# Fitting a minibinder to a HicB antitoxin

A lone tryptophan marked the site, on a target helix lined with charged side chains and next to a hydrophobic loop and several strands. The target was a HicB family antitoxin from a type II toxin-antitoxin system of Hyphomicrobiales, and the binder was an 83-residue helical minibinder. All structures and binding changes described here were computed, and none was observed in an experiment.

Target sequence: MDYPIVIAPLSEDDGGGYVALAPDLLGCMSDGETPGEAAVAIQRAIEEWIDLAKRRGMDVPAPGSASKRQAAEKATLLKELRAVATSIDAVEARVDAVERMVREIEEKIEHVGAWERFAVLAGVPAARETVRDKHPS

Starting binder: SELFSFFRKLRRKSKSPFDLFFIVLVMGIQDDDFDEDEAVEEARELLKRHGLDDDFSDEDLRRWYEIVKEYGIDIYEEFLERL

Structure prediction before any mutation:
């Protein structure tokens, strides 16, 4: 079975060239000046990694095992992030509802206040205030 | 990083025996039974298989073991970051 490899260019700040890595095999990495050289180097490193693991009686991870584990972890994280986003939307809806209630109360207080001002100027008794003391701030 | 650049400079001088030695040491870090003497012995056998035995003394290999033991996980993580 072939182990997947990843090859990527390095910046000039990192000295140029290419890195290579076999994700399933911890510590199995190499580099080269060209992608082809990096590919040859990592294949040799894979062979030596497996040989050493067998001589030491260590388990040899299956090809693709790291990718499967990483995909499962990513899927779980995305599911959790979507649940958080849904909860945030619900909180935002509750905030909007409260703000609407506050505006409605403020409008009632202004209406009562305007009526009270009109009634004083006109000599008419003011209506009883039912929500004046509940001012959401 | 300075560590990453230093590692690559040393690797280029060594004609890739360091990659193989690094594998030995990272695996040894995971297995507490895999001590310095065993790591140097495996590295020496690796060098012999690749015709590089004369390029490195036992003292060189023990120095490399110490570097990888202290910084090896960090170096490996920097490789991962570039992918």

Binder helix 2 laid Ile23 and Met27 against that tryptophan, target Trp49. Helix 3 faced the charged residues nearby, while helices 1 and 4 covered the strands and loops. Each trial made substitutions in the current lead, the best binder up to that point.

## The hydrophobic loop and the charged helix

Trial 1 combined His50→Arg and Tyr76→Trp, giving a variant that, by prediction, may well bind more tightly than the starting design. In helix 4, the larger ring kept the tyrosine's contacts with target Leu21, Leu26 and Gly27 and added Pro23, Leu25, Cys28 and Met29. In helix 3, arginine turned a hydrogen bond to target Glu48 into a salt bridge, despite lying near the like charge of target Arg44. Either wider burial or charge pairing could have helped, and both substitutions were carried forward.

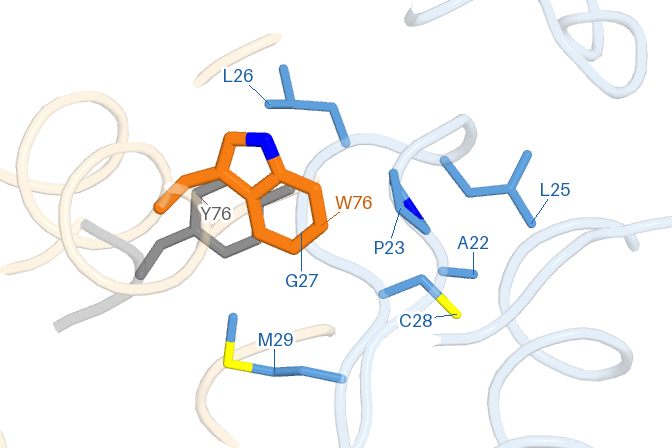
Tyr76→Trp, with the old side chain in gray, the new one in orange and target residues, including Pro23, Leu26 and Met29, in blue. Dashes in these pictures mark polar contacts in a single prediction; a bond that most other predictions lack is treated as absent in the text.

In trial 2, with Phe4→Lys, Asp19→Gly and Trp76→Phe, predicted recognition of the target was poorer than in the current lead. Binder Phe4 had rested against target Leu10 and Asp14, binder Asp19 had hydrogen-bonded to target Ser30, and binder Trp76 had covered the loop. The variant could not be placed reliably, so its contacts were unknown. Lost hydrophobic surface and a glycine loosening helix 2 were both plausible causes.

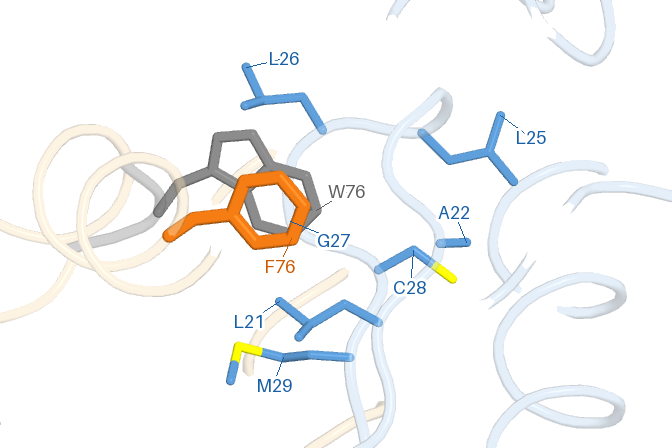
Trp76→Phe, shown with target Leu21, Leu26, Gly27 and Met29.

Trial 3 set Glu42→Leu, Arg49→Glu and Leu80→Val against the current lead, and modelled binding was judged worse. Binder Glu49 replaced a repulsion from target Arg55 with a salt bridge. However, binder position 42 gave up its own bridge to that arginine and its contact with target Leu52, leaning instead on target Arg56, which lost its bridge to binder Glu38. The shorter binder Val80 scarcely reached target Leu21 and Pro23. The losses seemed to outweigh the gain.

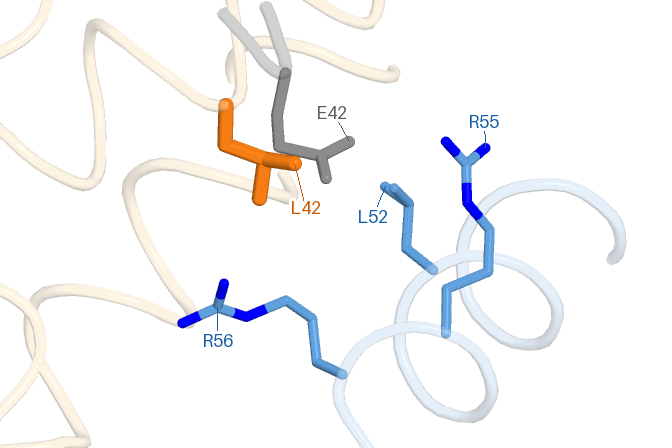
Glu42→Leu beside target Leu52, Arg55 and Arg56.

Trial 4 was Asp19→Ser, which in silico should leave affinity about unchanged. This helix 2 position lost its hydrogen bond to target Ser30 but stayed in contact, suggesting that the bond contributed little. The current lead was kept.

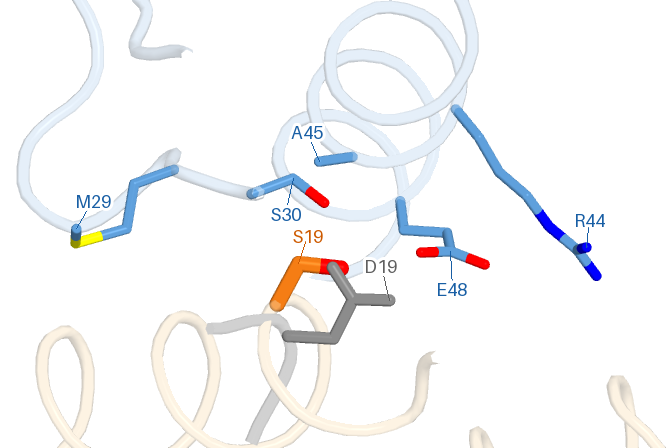
Asp19→Ser near target Met29, Ser30 and Glu48.

Trial 5 paired Phe22→Trp with Phe34→Asn, and the expected effect on affinity was strongly detrimental. Binder Phe22, in helix 2, had lain against target Gly27, and binder Phe34, in a loop, against target Arg56. No dependable arrangement of the complex emerged. Crowding by the tryptophan or loss of the ring beside the arginine might have been responsible.

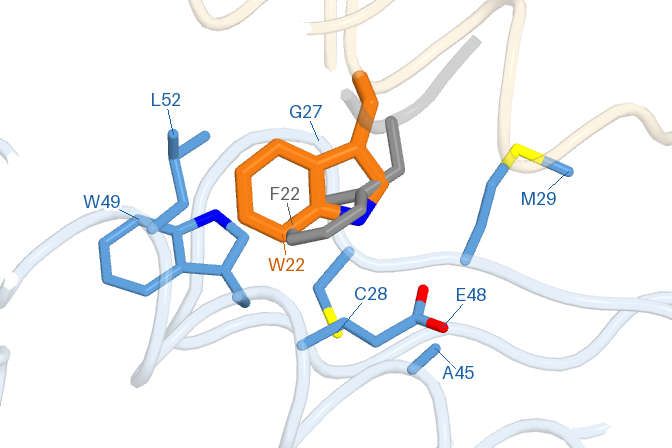
Phe22→Trp, shown with target Gly27, Met29 and Trp49.

Trial 6 introduced Glu45→Trp, which, taken alone, may well tighten predicted binding relative to the current lead. The glutamate in helix 3 had made no lasting contact, whereas the tryptophan lay across target Asp51, Leu52 and Arg55. An indole can cover a leucine and offer its face to an arginine, which probably suited this partly charged patch. The substitution was adopted.

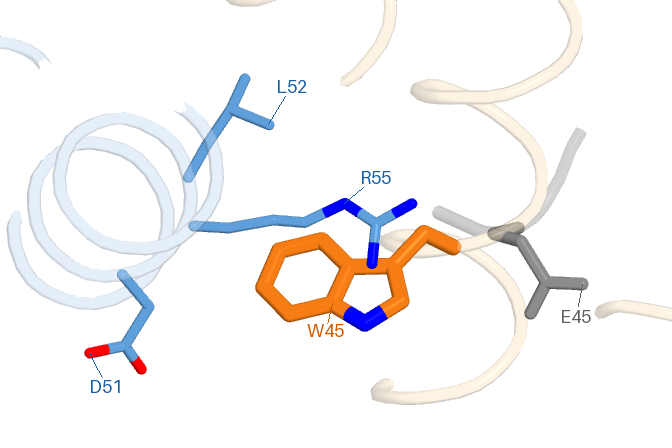
Glu45→Trp beside target Asp51, Leu52 and Arg55.

## The strands and their adjoining loops

In trial 7, the Arg82→Tyr variant, computed recognition was about equal to that of the current lead. At the end of helix 4, a salt bridge to target Asp14 gave way to contact with target Ala8 and a hydrogen bond to the backbone of target Pro9. The exchange appeared roughly even, and the arginine stayed.

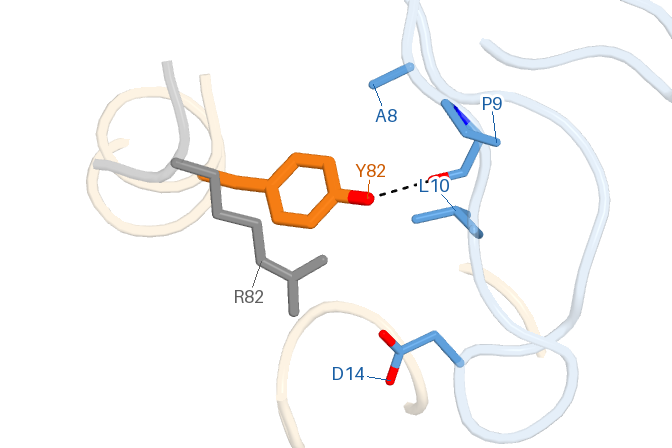
Arg82→Tyr among target Ala8, Pro9, Leu10 and Asp14.

Trial 8 compared Asp19→Trp plus Arg49→Tyr with the current lead, and predicted binding was judged far worse. Binder Trp19 spread over target Met29, Ser30 and Asp31, hydrogen-bonding to the aspartate instead of the serine. Binder Arg49 had by then formed a salt bridge with target Asp51, but tyrosine found no stable partner. The binder also shifted, and helix 1 lost contacts. Added bulk, the missing bridge or both could have been to blame.

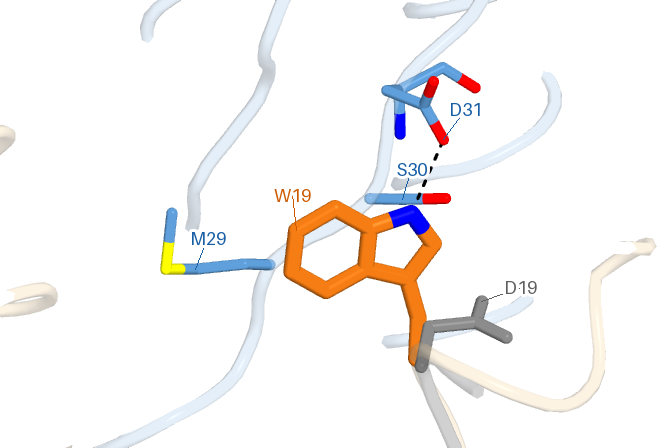
Asp19→Trp beside target Met29, Ser30 and Asp31.

Trial 9 was Val26→Ala, which in silico should raise affinity. The valine in helix 2 had touched target Leu26 and Gly27, and alanine kept only the leucine. Elsewhere, binder Gln30 reached target Met58, while binder Arg11 came near the like charge of target Arg44. A smaller side chain that favors helices may have seated helix 2 better, though the contacts did not clearly explain the gain. The alanine was carried forward.

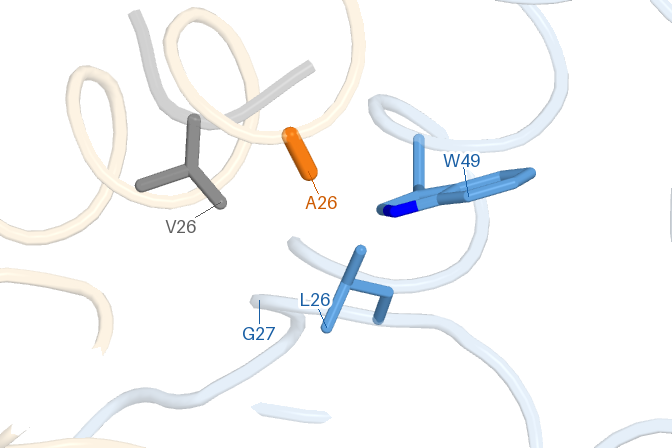
Val26→Ala near target Leu26, Gly27 and Trp49.

Trial 10 joined Trp45→Arg to Leu83→Ile, with a predicted effect on affinity that was severely detrimental. Binder position 45 no longer covered target Asp51 and Leu52, and it put a positive charge beside target Arg55. At the binder's C terminus, isoleucine held target Val6 and Leu21 but lost Ala8. Given trial 6, replacing the tryptophan was the likelier cause, although neither substitution was tested separately.

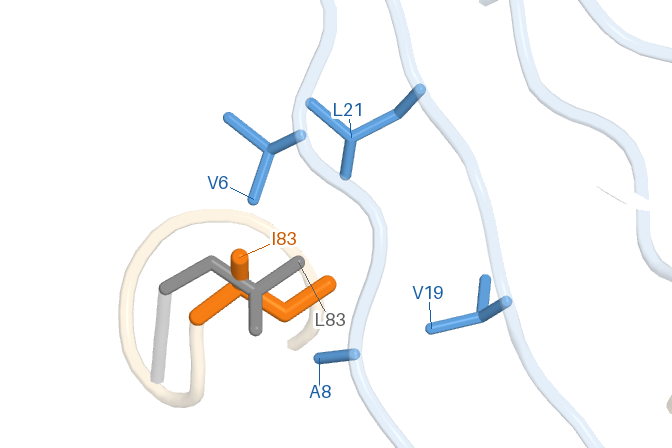
Leu83→Ile among target Val6, Ala8, Val19 and Leu21.

Trial 11 combined Arg49→Tyr and Leu83→Val, and as modelled, this variant may well bind far less tightly than the current lead. Binder Tyr49 again forfeited the salt bridge to target Asp51. Binder Val83 kept the leucine's contacts with target Val6, Ala8 and Leu21 and added Val19. Suspicion therefore fell on the tyrosine, which this variant shared with trial 8.

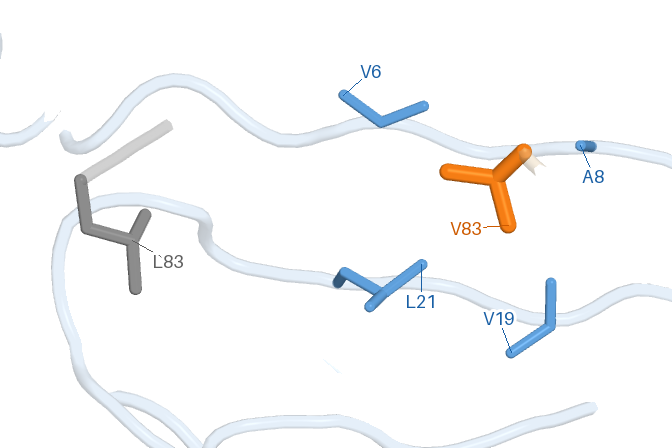
Leu83→Val near target Val6, Ala8, Val19 and Leu21, with the old binder laid onto the new pose.

## The hydrophobic center

In trial 12, with Ile75→Phe, predicted recognition was much poorer than in the current lead. The isoleucine in helix 4 had only grazed target Met29, and the variant gave no trustworthy pose from which to read new contacts. The rigid ring might have disturbed the binder's own packing or its approach to the target, but that remained conjecture.

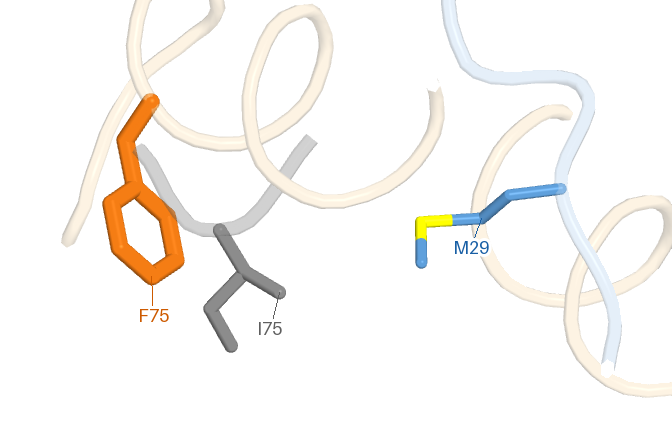
Ile75→Phe near target Met29, with the variant laid onto the earlier design's pose.

Trial 13 weighed Met27→Leu against the current lead, and computed binding was judged roughly equivalent. From helix 2, both side chains touched target Trp49, Leu52, Ala53 and Met58. This patch apparently accepted either hydrophobic residue, with no special need for sulfur. Methionine was retained.

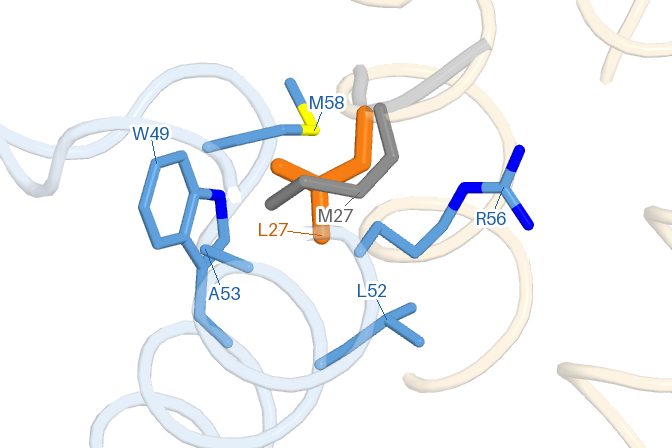
Met27→Leu among target Trp49, Leu52, Ala53 and Met58.

Trial 14 made Leu20→Ile and Phe79→Ile, which together should raise affinity in silico. Binder position 20 only brushed target Glu48 before and after, and binder position 79 kept target Val19 and Leu21. Elsewhere on helix 4, binder Ile73 gained contact with target Leu26 and binder Trp76 with target Pro23. The smaller residue at 79 may have let that helix settle, but the credit could not be divided. Both substitutions entered the current lead.

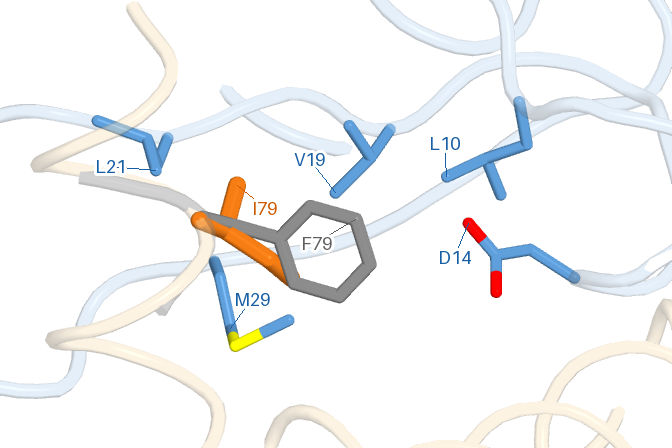
Phe79→Ile near target Val19, Leu21 and Met29.

## The edges of the interface

Trial 15 paired Glu41→Arg with Arg50→Met, and the expected effect on affinity was heavily detrimental. Helix 3 lost the salt bridges from binder Glu41 to target Arg55 and from binder Arg50 to target Glu48. The new arginine had no consistent partner, and the methionine hardly met target Arg44. The binder moved, and although its Arg49 picked up target Glu48, that apparently did not make up for the broken pairs.

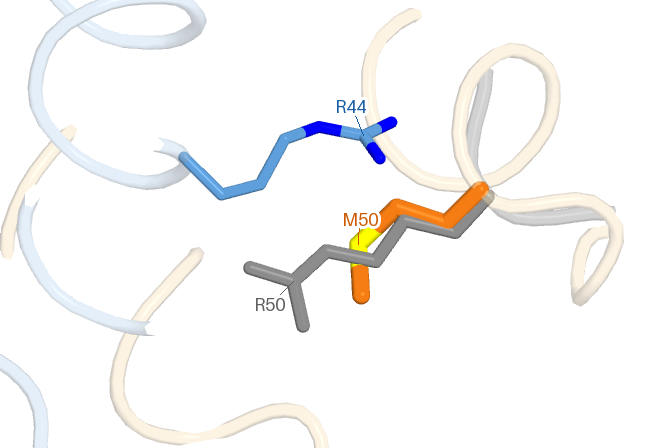
Arg50→Met near target Arg44, with the old binder laid onto the new pose.

Trial 16 tested Leu83→Val, and taken alone, this variant may well bind as tightly as the current lead, by prediction. The terminal valine kept target Val6 but let go of target Ala8 and Leu21, and it was not adopted here. This tolerance, though seen in a later lead, strengthened the inference that Arg49→Tyr had caused the decline in trial 11.

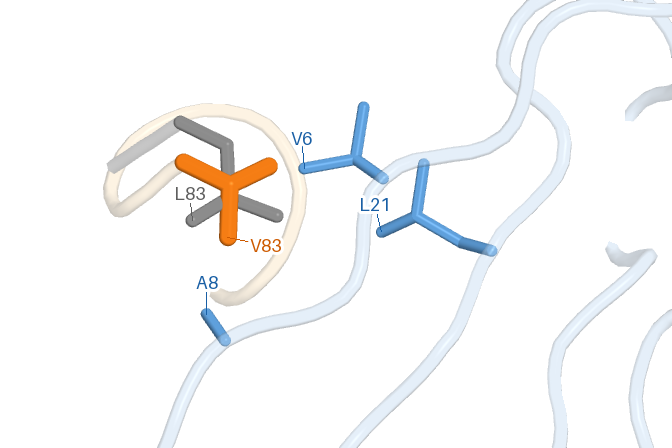
Leu83→Val beside target Val6, Ala8 and Leu21.

In trial 17, with Phe18→Tyr, Asp19→Ser and Leu83→Val, predicted recognition was improved over the current lead. Binder Phe18, in helix 2, had made no persistent contact, but tyrosine rested against target Asp31 and hydrogen-bonded to it. Binder Ser19 touched target Ser30 without the earlier hydrogen bond, and binder Val83 touched target Val6 and Ala8. Since the serine and valine had each been about neutral alone, the tyrosine's hydroxyl was the most likely source of the gain, though it was never isolated. All three were kept.

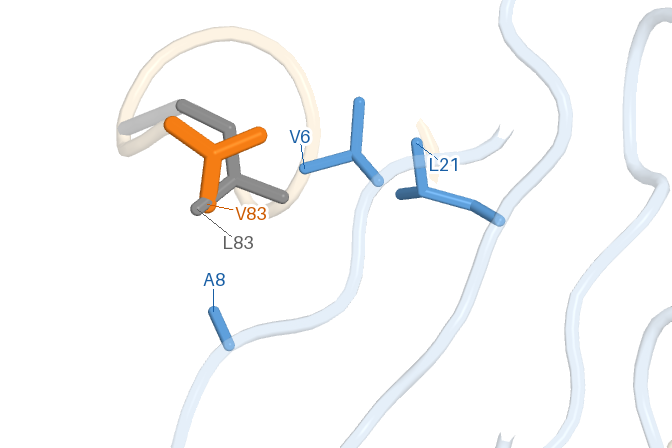
Leu83→Val, shown with target Val6, Ala8 and Leu21.

Trial 18 set Glu41→Leu against the current lead, and modelled binding was judged worse. Leucine only skimmed target Arg55, where the glutamate had formed a salt bridge. Together with trial 15, this suggested that the negative charge mattered at this position in helix 3, and the glutamate stayed.

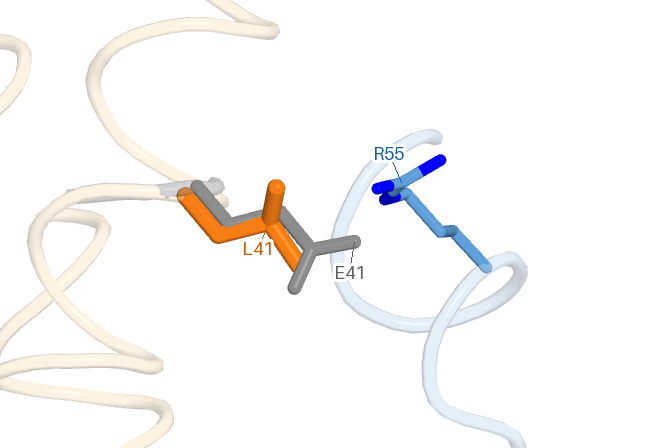
Glu41→Leu beside target Arg55.

## The whole interface

The best design was that of trial 17, predicted to bind far better than the start and with a confidently modelled interface. It carried Phe18→Tyr, Asp19→Ser, Leu20→Ile, Val26→Ala, Glu45→Trp, His50→Arg, Tyr76→Trp, Phe79→Ile and Leu83→Val.

Final binder: SELFSFFRKLRRKSKSPYSIFFIVLAMGIQDDDFDEDEAVEEARWLLKRRGLDDDFSDEDLRRWYEIVKEYGIDIWEEILERV

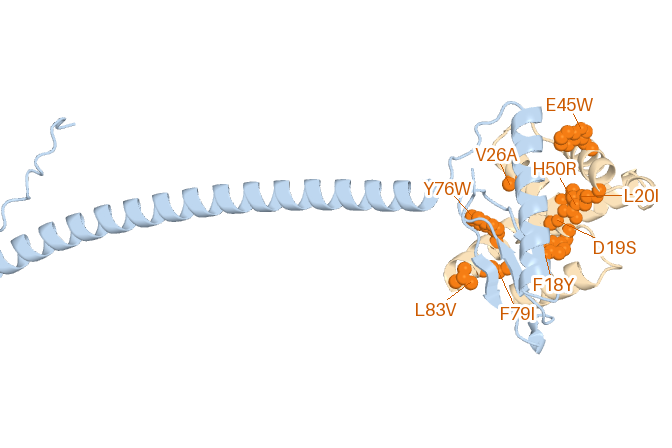
The whole final complex, with the target in pale blue, the binder in pale orange and side chains that differ from the start as orange spheres.

The predictions favored a hydrophobic center with side chains sized to their places. Binder Ile23 and either methionine or leucine at 27 covered target Trp49 and Leu52. The loop around target Leu26 suited a broad tryptophan at binder 76 and a small alanine at binder 26. The strands accepted aliphatic residues, with isoleucine at binder 79 and leucine or valine at 83.

Around that center, the predictions favored tryptophan at binder 45, flanked by complementary charges. Binder Glu38, Glu41 and Glu42 met target Arg55 and Arg56, while binder Arg49 and Arg50 met target Asp51 and Glu48. They also appeared to favor tyrosine at binder 18 for target Asp31, with aspartate or serine at binder 19.

The changes to avoid, by these predictions, were breaking the helix 3 salt bridges and placing phenylalanine at binder 75. Arginine at binder 45 and tryptophan at binder 19 or 22 also looked unfavorable, although each was seen only alongside another substitution.